The target is PRTRC genetic system protein C from Deinococcus, possibly a single domain of it. Its site consists of a helical stretch and the loops beside it.

Target sequence: MEANVVVRKFVYADLNGGQPMNDPNPSGTPDDVRKLLAVNTPSLTNASIEGPEVEGNVHKYTFRRAVGTKG

The starting binder is an antibody Fv: VH: QVQLVESGGGLVKPGGSLRLSCAASGFTISPAAMNWVRQAPGKGLEWVGRIYRKSDGYTTDHAAPVKGRFAISRDDSENTLYLQMNSLKTEDTAVYYCTTVWLEIEDGDIQFISVWGQGTMVTVSS VL: DIQMTQSPSSLSASVGDRVTITCRAGQSISGLLNWYQQKPGKAPKLLIYAASRLQSGVPSRFSGSGSGTDFTLTISSLQREDFATYYCQQLYNSMSFGGGTKVEIK

Backbone model:
Amino acid sequence: MEANVVVRKFVYADLNGGQPMNDPNPSGTPDDVRKLLAVNTPSLTNASIEGPEVEGNVHKYTFRRAVGTKG
Amino acid sequence: QVQLVESGGGLVKPGGSLRLSCAASGFTISPAAMNWVRQAPGKGLEWVGRIYRKSDGYTTDHAAPVKGRFAISRDDSENTLYLQMNSLKTEDTAVYYCTTVWLEIEDGDIQFISVWGQGTMVTVSS
Amino acid sequence: DIQMTQSPSSLSASVGDRVTITCRAGQSISGLLNWYQQKPGKAPKLLIYAASRLQSGVPSRFSGSGSGTDFTLTISSLQREDFATYYCQQLYNSMSFGGGTKVEIK
């Protein structure tokens, strides 16, 4: 019996040409993944997380750059 | 073959200034955030600061003890990182390393890359 | 800035011993923690990233565990070349290091 294995993919316009990236931290939440990627990509520090978009066992999360706040 | 090499260390009096350079070879620094880390003689590692890539606006952040005194810059066309140190104090005496930990993405796979230089010694003494 | 408390500060061990080093963060850092090895006169070398993921080329006797605030580096069977100082580093924000653990020959 194949277990219900969730495969996560992550998308951010400024990384990998906007193409899906494989999961860099399977034991972490999507927010943990955002923080890991933010180490070198500061626009991710305040990015929102959309998803998952689910297709079969693939769960795709999309990070969205935060829009600046007018003063 | 991937290498970072620091230079510009030396002896300087308190209140003085010094500029360190870090030259990269075997890879280009342009896609990576770059860091400075220091180690006082016989002491542990201390993060000094970081500069992000051009597409992130070359934004910087620094550890509290050096904020306002040190400035990080980079010249991607020369593949070089810089640390401008002003208002130096005796507690700034350390070996200074340039280093990067960045994410390389190939075929969707994310790999952590860690590269360290050998360090350059800065001595601040009256 | 996130305080990183590393323990012990030093230890003595023999070849073949199992060595355990701990690192505690003052607040949750998720799994954003690296472990480094540093030998005298050398730059640090990355061993473990994201708390538990082994860097390429690092022997499998090294392992990392933990999440949140409590993290452990384990060397399952200490080798002569493993006598060094080990540091944890949080990557959650200001990238601070622990105080280090010196592993010495008994």
């Amino acid at each position: 019996m194949e277990a219900n294995v969730v495969v996560r993919k992550f998308v951010y316009a400024d990384l990998n040409g906007g193409q899906p990236m494989n999961d860099p931290n399977p034991s972490g939440t999507p927010d943990d993944v955002r923080k890991l990627l933010a180490v070198n990509t500061p626009s991710l520090t305040n990015a929102s997380i959309e998803g998952p978009e689910v297709e079969g066992n693939v769960h795709k999360y999309t990070f969205r750059r935060a829009v600046g706040t007018k003063g | 073959q991937v290498q970072l090499v620091e230079s510009g260390g030396g002896l300087v009096k308190p209140g003085g200034s010094l500029r360190l350079s870090c030259a990269a070879s075997g890879f280009t620094i342009s896609p990576a955030a770059m860091n400075w880390v220091r180690q006082a003689p016989g002491k542990g590692l201390e993060w000094v600061g970081r500069i992000y890539r051009k597409s992130d606006g070359y934004t910087t952040d620094h550890a509290a003890p050096v904020k306002g005194r040190f400035a990080i810059s980079r010249d991607d066309s020369e593949n070089t990182l810089y640390l401008q140190m002003n208002s130096l104090k005796t507690e700034d005496t350390a070996v200074y390393y340039c280093t990067t930990v960045w994410l390389e993405i190939e075929d969707g796979d994310i790999q952590f890359i860690s590269v360290w230089g050998q360090g350059t010694m800065v001595t601040v003494s009256s | 800035d996130i305080q990183m408390t590393q323990s012990p500060s030093s230890l003595s061990a023999s070849v073949g011993d199992r060595v355990t080093i701990t690192c505690r963060a003052g607040q949750s850092i998720s799994g954003l923690l690296n472990w480094y090895q540093q030998k005298p006169g050398k730059a640090p070398k990355l061993l473990i990233y994201a708390a538990s993921r082994l860097q390429s080329g690092v022997p499998s006797r090294f392992s990392g565990s933990g999440s949140g605030t409590d993290f452990t580096l384990t060397i399952s069977s200490l080798q002569r070349e493993d006598f060094a100082t080990y540091y944890c580093q949080q990557l959650y924000n200001s990238m601070s290091f622990g105080g280090g653990t010196k592993v010495e020959i008994k």

Numbering runs sequentially along each chain, not by an antibody scheme. Binder residues are labelled VH or VL, and all others belong to the target. The helical part of the site runs from Lys35 to Ser43, and the main loop region from Asp14 to Ser27. Every structure and change in binding described here is computed; none has been measured.

In the starting model, CDR-H3 lies against the loops and reaches Leu36, Leu37 and Asn40. CDR-H2 meets Pro42, while VL covers Lys35, Leu36 and Val39. Each variant is compared with the working design, the best so far.

Changing VH glutamate 106 to asparagine, in CDR-H3, is predicted to be harmless but no help. Neither residue makes a lasting contact with the target, which may explain why the charge is dispensable. The edit is not kept.

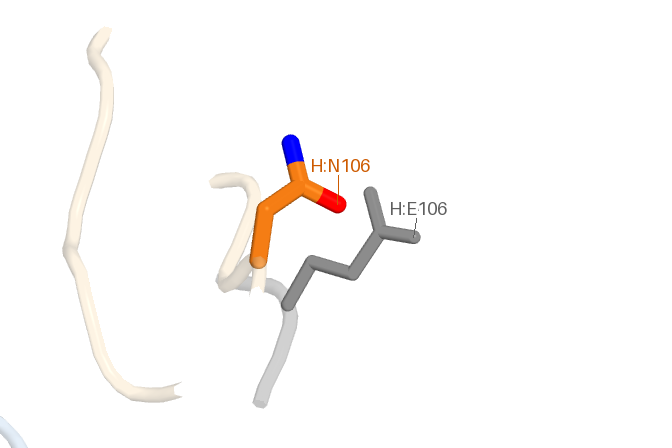
VH glutamate 106 to asparagine is shown with the old side chain gray and the new one orange; target residues, blue in other close-ups, are too distant to appear. The close-ups each come from a single predicted structure, whose polar contacts are dashed; a bond that most other predictions lack is treated as absent in the text.

The next variant combines VH aspartate 56 to tyrosine, VH glycine 108 to leucine, VL tyrosine 92 to aspartate and VL methionine 95 to isoleucine. It is expected to be a weaker binder and is dropped. The original residues respectively touch Pro42, share a backbone hydrogen bond with Asn22, rest against Lys35 and graze Val39. The variant cannot be placed reliably on the target, and this result alone singles out no edit.

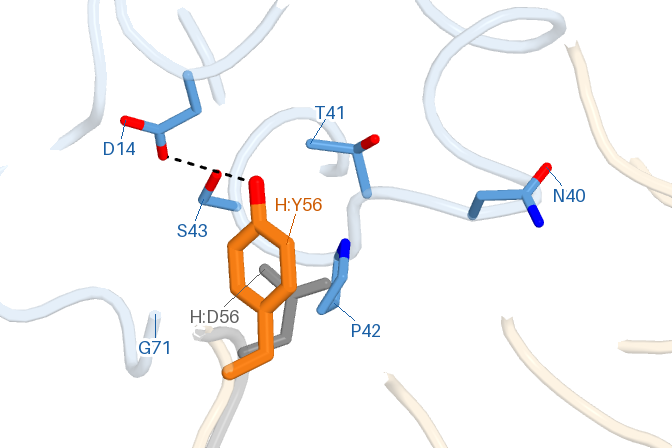
VH aspartate 56 to tyrosine is shown near target Asp14, Asn40, Pro42 and Ser43.

Editing VH alanine 33 to glutamate, VH tyrosine 52 to leucine, VH isoleucine 105 to histidine and VH aspartate 109 to glutamine is predicted to be very harmful. In the working design these positions respectively brush Asn40, cover Pro42, lie against Leu15 and Asn16, and hydrogen-bond to Asn22. Disturbing all three VH binding loops may be too much, but the new contacts are too uncertain to say.

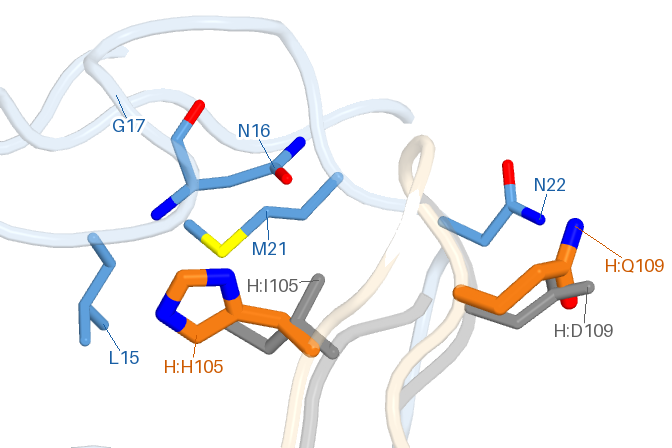
VH isoleucine 105 to histidine and VH aspartate 109 to glutamine appear with target Leu15, Asn16, Met21 and Asn22.

On its own, VL tyrosine 92 to aspartate leaves predicted binding about the same. This CDR-L3 position trades ring packing against Lys35 for a salt bridge to it. A lysine offers both a hydrocarbon stem and a charged tip, and here the two seem of similar value. The tyrosine stays.

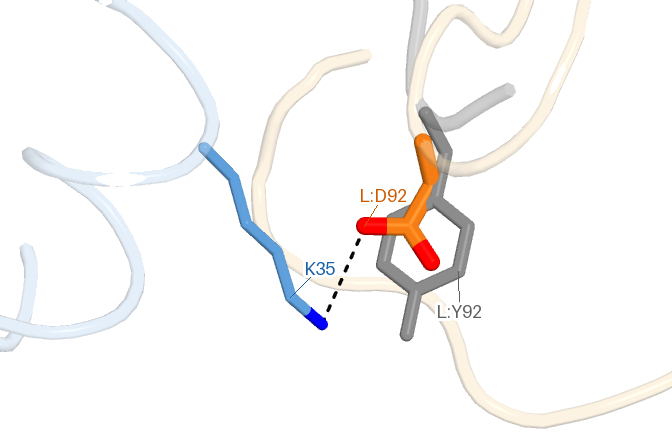
VL tyrosine 92 to aspartate is shown beside target Lys35.

A weaker binder is expected from VL serine 30 to leucine, in CDR-L1. The serine only skims Asp32 and Lys35, and the variant has no dependable modelled position. A greasy side chain probably suits these charged neighbours poorly.

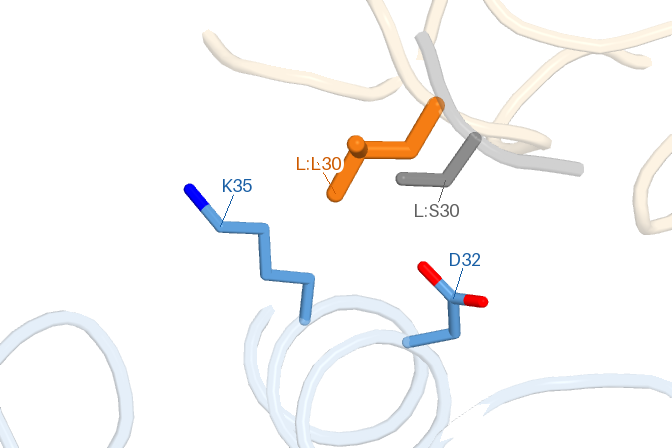
VL serine 30 to leucine appears with target Asp32 and Lys35.

Taken alone, VH glycine 108 to leucine is predicted to be harmful. The backbone hydrogen bond with Asn22 survives, and VL Arg53 gains contact with Pro26, so the contacts do not explain the loss. Glycine may allow CDR-H3 a bend that leucine resists. The starting sequence remains the working design.

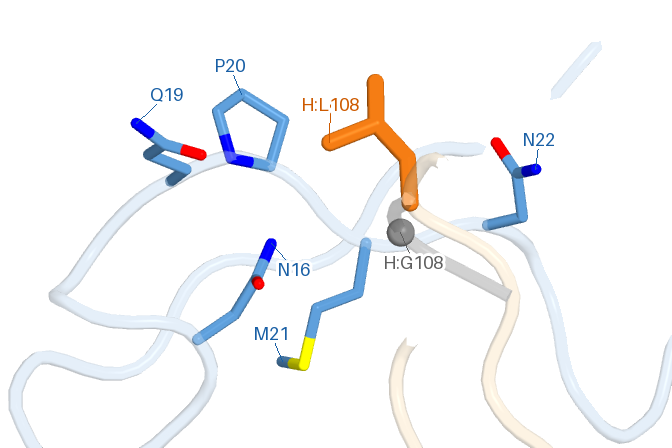
VH glycine 108 to leucine is shown near target Pro20, Met21 and Asn22.

Another variant combines VH valine 101 to histidine, VH leucine 103 to phenylalanine, VH isoleucine 105 to leucine and VL serine 30 to aspartate. The set is predicted to be helpful, and this becomes the working design.

In CDR-H3, VH His101 keeps the backbone hydrogen bond to Asn40 and adds side-chain hydrogen bonding and packing there. VH Phe103 spreads across nonpolar Pro24, Leu36 and Leu37, where leucine reached only Leu37. VH Leu105 keeps Asn16 but exchanges Leu15 for Met21. VL Asp30 lies against Lys35 and forms a salt bridge, which neither serine nor leucine could offer.

Elsewhere, VH Arg50 and VH Arg53 gain hydrogen bonds to the backbones of Val39 and Asp14, respectively. VH Ile110 moves from Met21 to Asn22, while VH Gly108 and VH Asp109 lose their hydrogen bonds to Asn22. No single edit can take the credit.

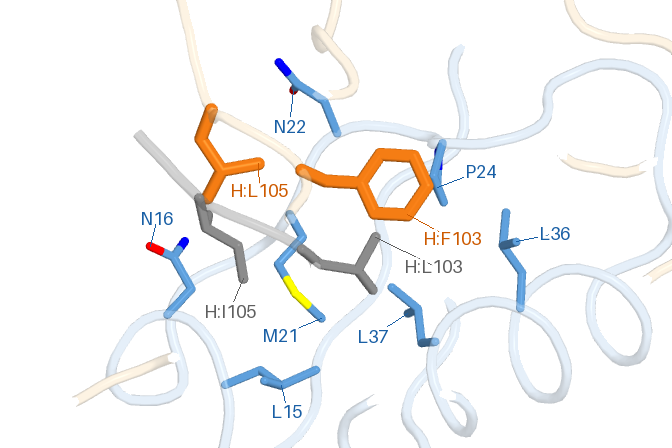
VH leucine 103 to phenylalanine and VH isoleucine 105 to leucine appear with target Leu15, Asn16, Met21, Pro24, Leu36 and Leu37.

Changing VH serine 55 to phenylalanine, in CDR-H2, is predicted to be neutral. The ring reaches Asp14, whereas serine had no stable partner. An aromatic group probably gains little against a charged carboxylate, and the edit is left behind.

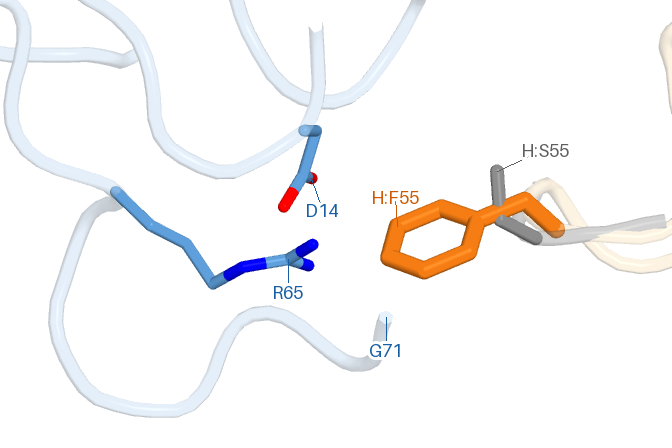
VH serine 55 to phenylalanine is shown with target Asp14, Arg65 and Gly71.

Together, VH glycine 108 to leucine, VH isoleucine 110 to valine, VL leucine 32 to asparagine and VL leucine 91 to alanine are expected to give a much weaker binder. Beforehand, VH Gly108 grazes Asn22 and VH Ile110 lies along Asn22, Asp23 and Pro24. Both VL leucines cover Val39, and VL Leu32 also meets Leu36. No trustworthy arrangement emerges for the variant. Lost hydrophobic cover on the helix is a plausible cause, although the glycine edit was already unfavourable alone.

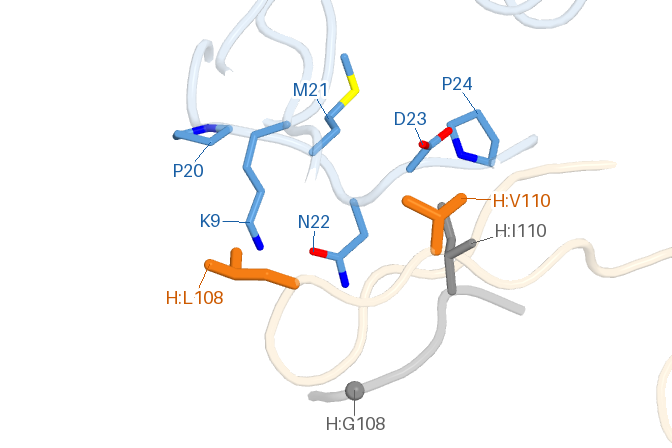
VH isoleucine 110 to valine and VH glycine 108 to leucine are laid onto the earlier design's pose near target Met21, Asn22, Asp23 and Pro24.

VL leucine 91 to phenylalanine, in CDR-L3, is predicted to be very harmful. The ring touches Leu36 as well as Val39, but the binder shifts. VH Ala33 and VH Tyr52 lose Asn40, VH Arg50 loses its hydrogen bond to Val39, and VL Asp30 approaches the like charge of Asp32. Restored hydrogen bonds from VH Gly108 and VH Asp109 to Asn22 do not compensate. The ring appears too bulky to let the helix sit as before.

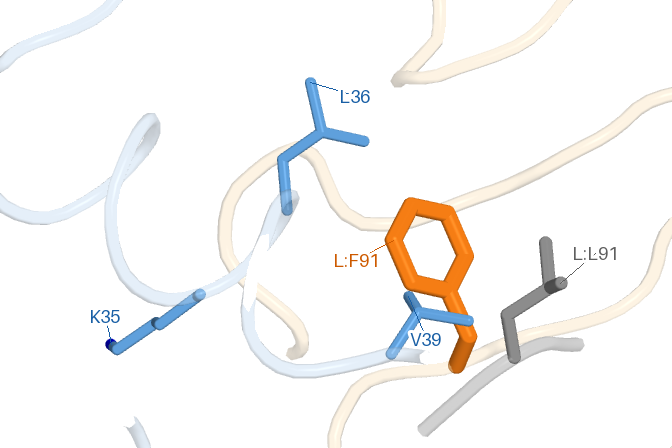
VL leucine 91 to phenylalanine appears beside target Lys35, Leu36 and Val39.

The edit of VH phenylalanine 103 to valine is predicted to be harmless, with no gain. Valine gives up Pro24, Leu36 and Leu37, VH His101 loses its hydrogen bonds to Asn40, and VH Leu105 leaves Met21. However, neighbouring VH Trp102 now settles against Leu15, Leu37 and Asn40, which may offset these losses. The working design keeps phenylalanine.

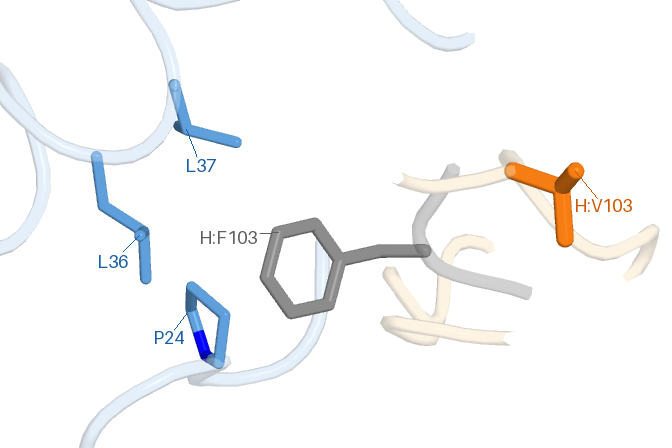
VH phenylalanine 103 to valine is shown with target Pro24, Leu36 and Leu37.

With VH tyrosine 52 to valine, a much weaker binder is expected. The CDR-H2 tyrosine rests on Asn40 and Pro42, and without it the model finds no convincing placement. Aromatic rings stack well against proline, and a short, branched valine probably cannot span the same surface.

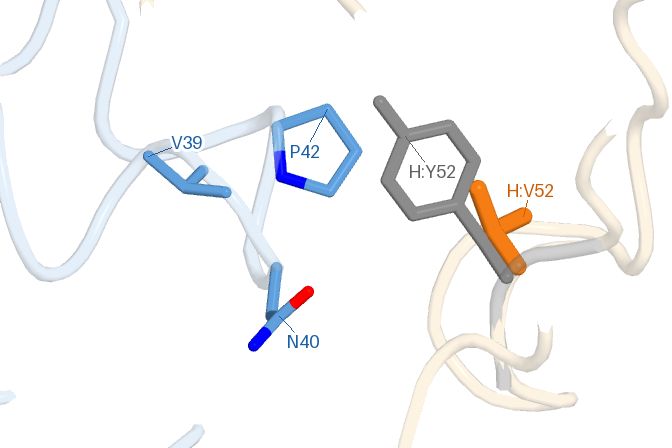
VH tyrosine 52 to valine is laid onto the earlier design's pose beside target Val39, Asn40 and Pro42.

Changing VH phenylalanine 103 to asparagine is predicted to be very harmful. The ring that covered Pro24, Leu36 and Leu37 is gone, and the new contacts cannot be assigned. Since valine is tolerated, smaller size is an unlikely explanation. More probably, a polar amide is costly beside this hydrophobic patch.

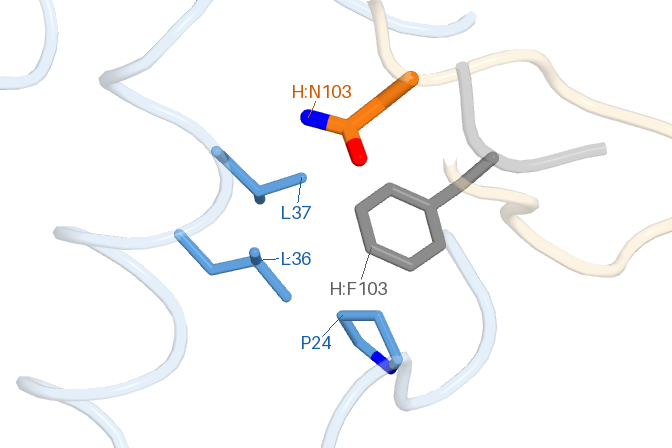
VH phenylalanine 103 to asparagine appears with target Pro24, Leu36 and Leu37.

A variant carrying VH tyrosine 52 to threonine, VH aspartate 56 to leucine, VH phenylalanine 103 to methionine and VL leucine 32 to glutamine is expected to bind far more weakly. The replaced residues cover Pro24 and much of the helical stretch from Leu36 to Pro42, and where their successors sit is unclear. Losing the tyrosine ring fits the earlier result at that position, but the effects cannot be separated.

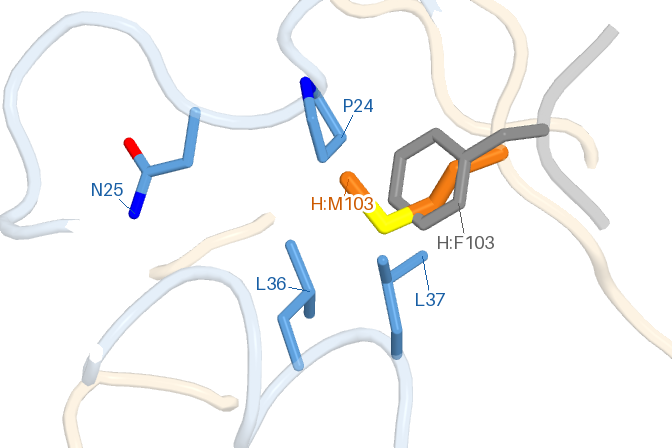
VH phenylalanine 103 to methionine is laid onto the earlier design's pose near target Pro24, Asn25, Leu36 and Leu37.

By itself, VH isoleucine 110 to valine is predicted to be helpful, and it is kept. Shorter by a methyl group, valine retains Asn22 but releases Asp23 and Pro24, while VH Leu105 gains Pro24. The trim may let CDR-H3 settle better against the target loop. The same edit belonged to a very unfavourable combination earlier, so a group's result need not apply to each member.

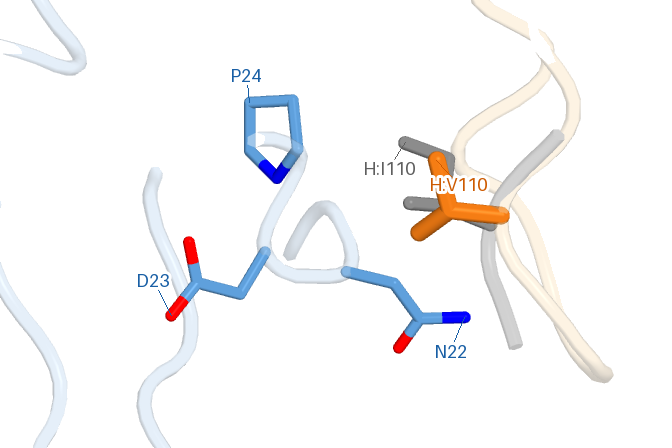
VH isoleucine 110 to valine is shown beside target Asn22, Asp23 and Pro24.

The best design overall therefore carries VH His101, VH Phe103, VH Leu105, VH Val110 and VL Asp30. It is expected to be a much stronger binder than the start, with moderate confidence in its modelled interface.

Final sequence: VH: QVQLVESGGGLVKPGGSLRLSCAASGFTISPAAMNWVRQAPGKGLEWVGRIYRKSDGYTTDHAAPVKGRFAISRDDSENTLYLQMNSLKTEDTAVYYCTTHWFELEDGDVQFISVWGQGTMVTVSS VL: DIQMTQSPSSLSASVGDRVTITCRAGQSIDGLLNWYQQKPGKAPKLLIYAASRLQSGVPSRFSGSGSGTDFTLTISSLQREDFATYYCQQLYNSMSFGGGTKVEIK

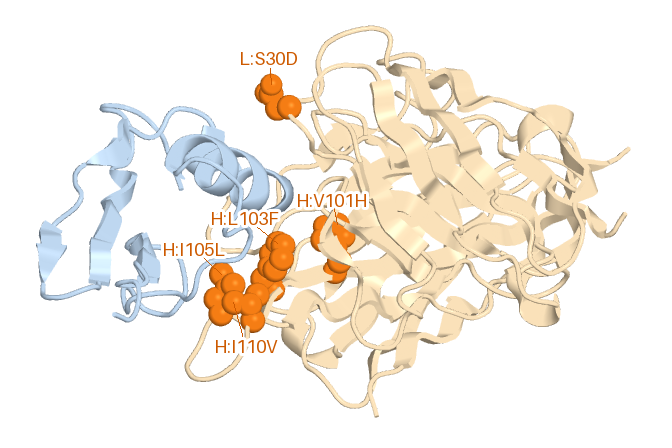
The whole final complex is shown with the target pale blue, the binder pale orange and the side chains that differ from the start as orange spheres.

The predictions favour a binder that covers the target's helical stretch with well-fitted nonpolar groups. Single edits support an aromatic ring at VH 52 against Asn40 and Pro42, leucine at VL 91 against Val39, and a hydrophobic residue at VH 103 near Pro24 and Leu36. Along the loop at Asn22, they favour small residues: glycine at VH 108 and valine at VH 110. Histidine at VH 101 for Asn40, leucine at VH 105 for Met21 and Pro24, aspartate at VL 30 for Lys35 and leucine at VL 32 for the helix have support only from combined edits.

The changes to avoid, by the same predictions, are removing the ring at VH 52, adding bulk at VL 91 or VH 108, putting a polar amide at VH 103 and placing a greasy side chain at VL 30. An added contact is not enough reason to keep an edit, because its value appears to depend on how the rest of the interface responds.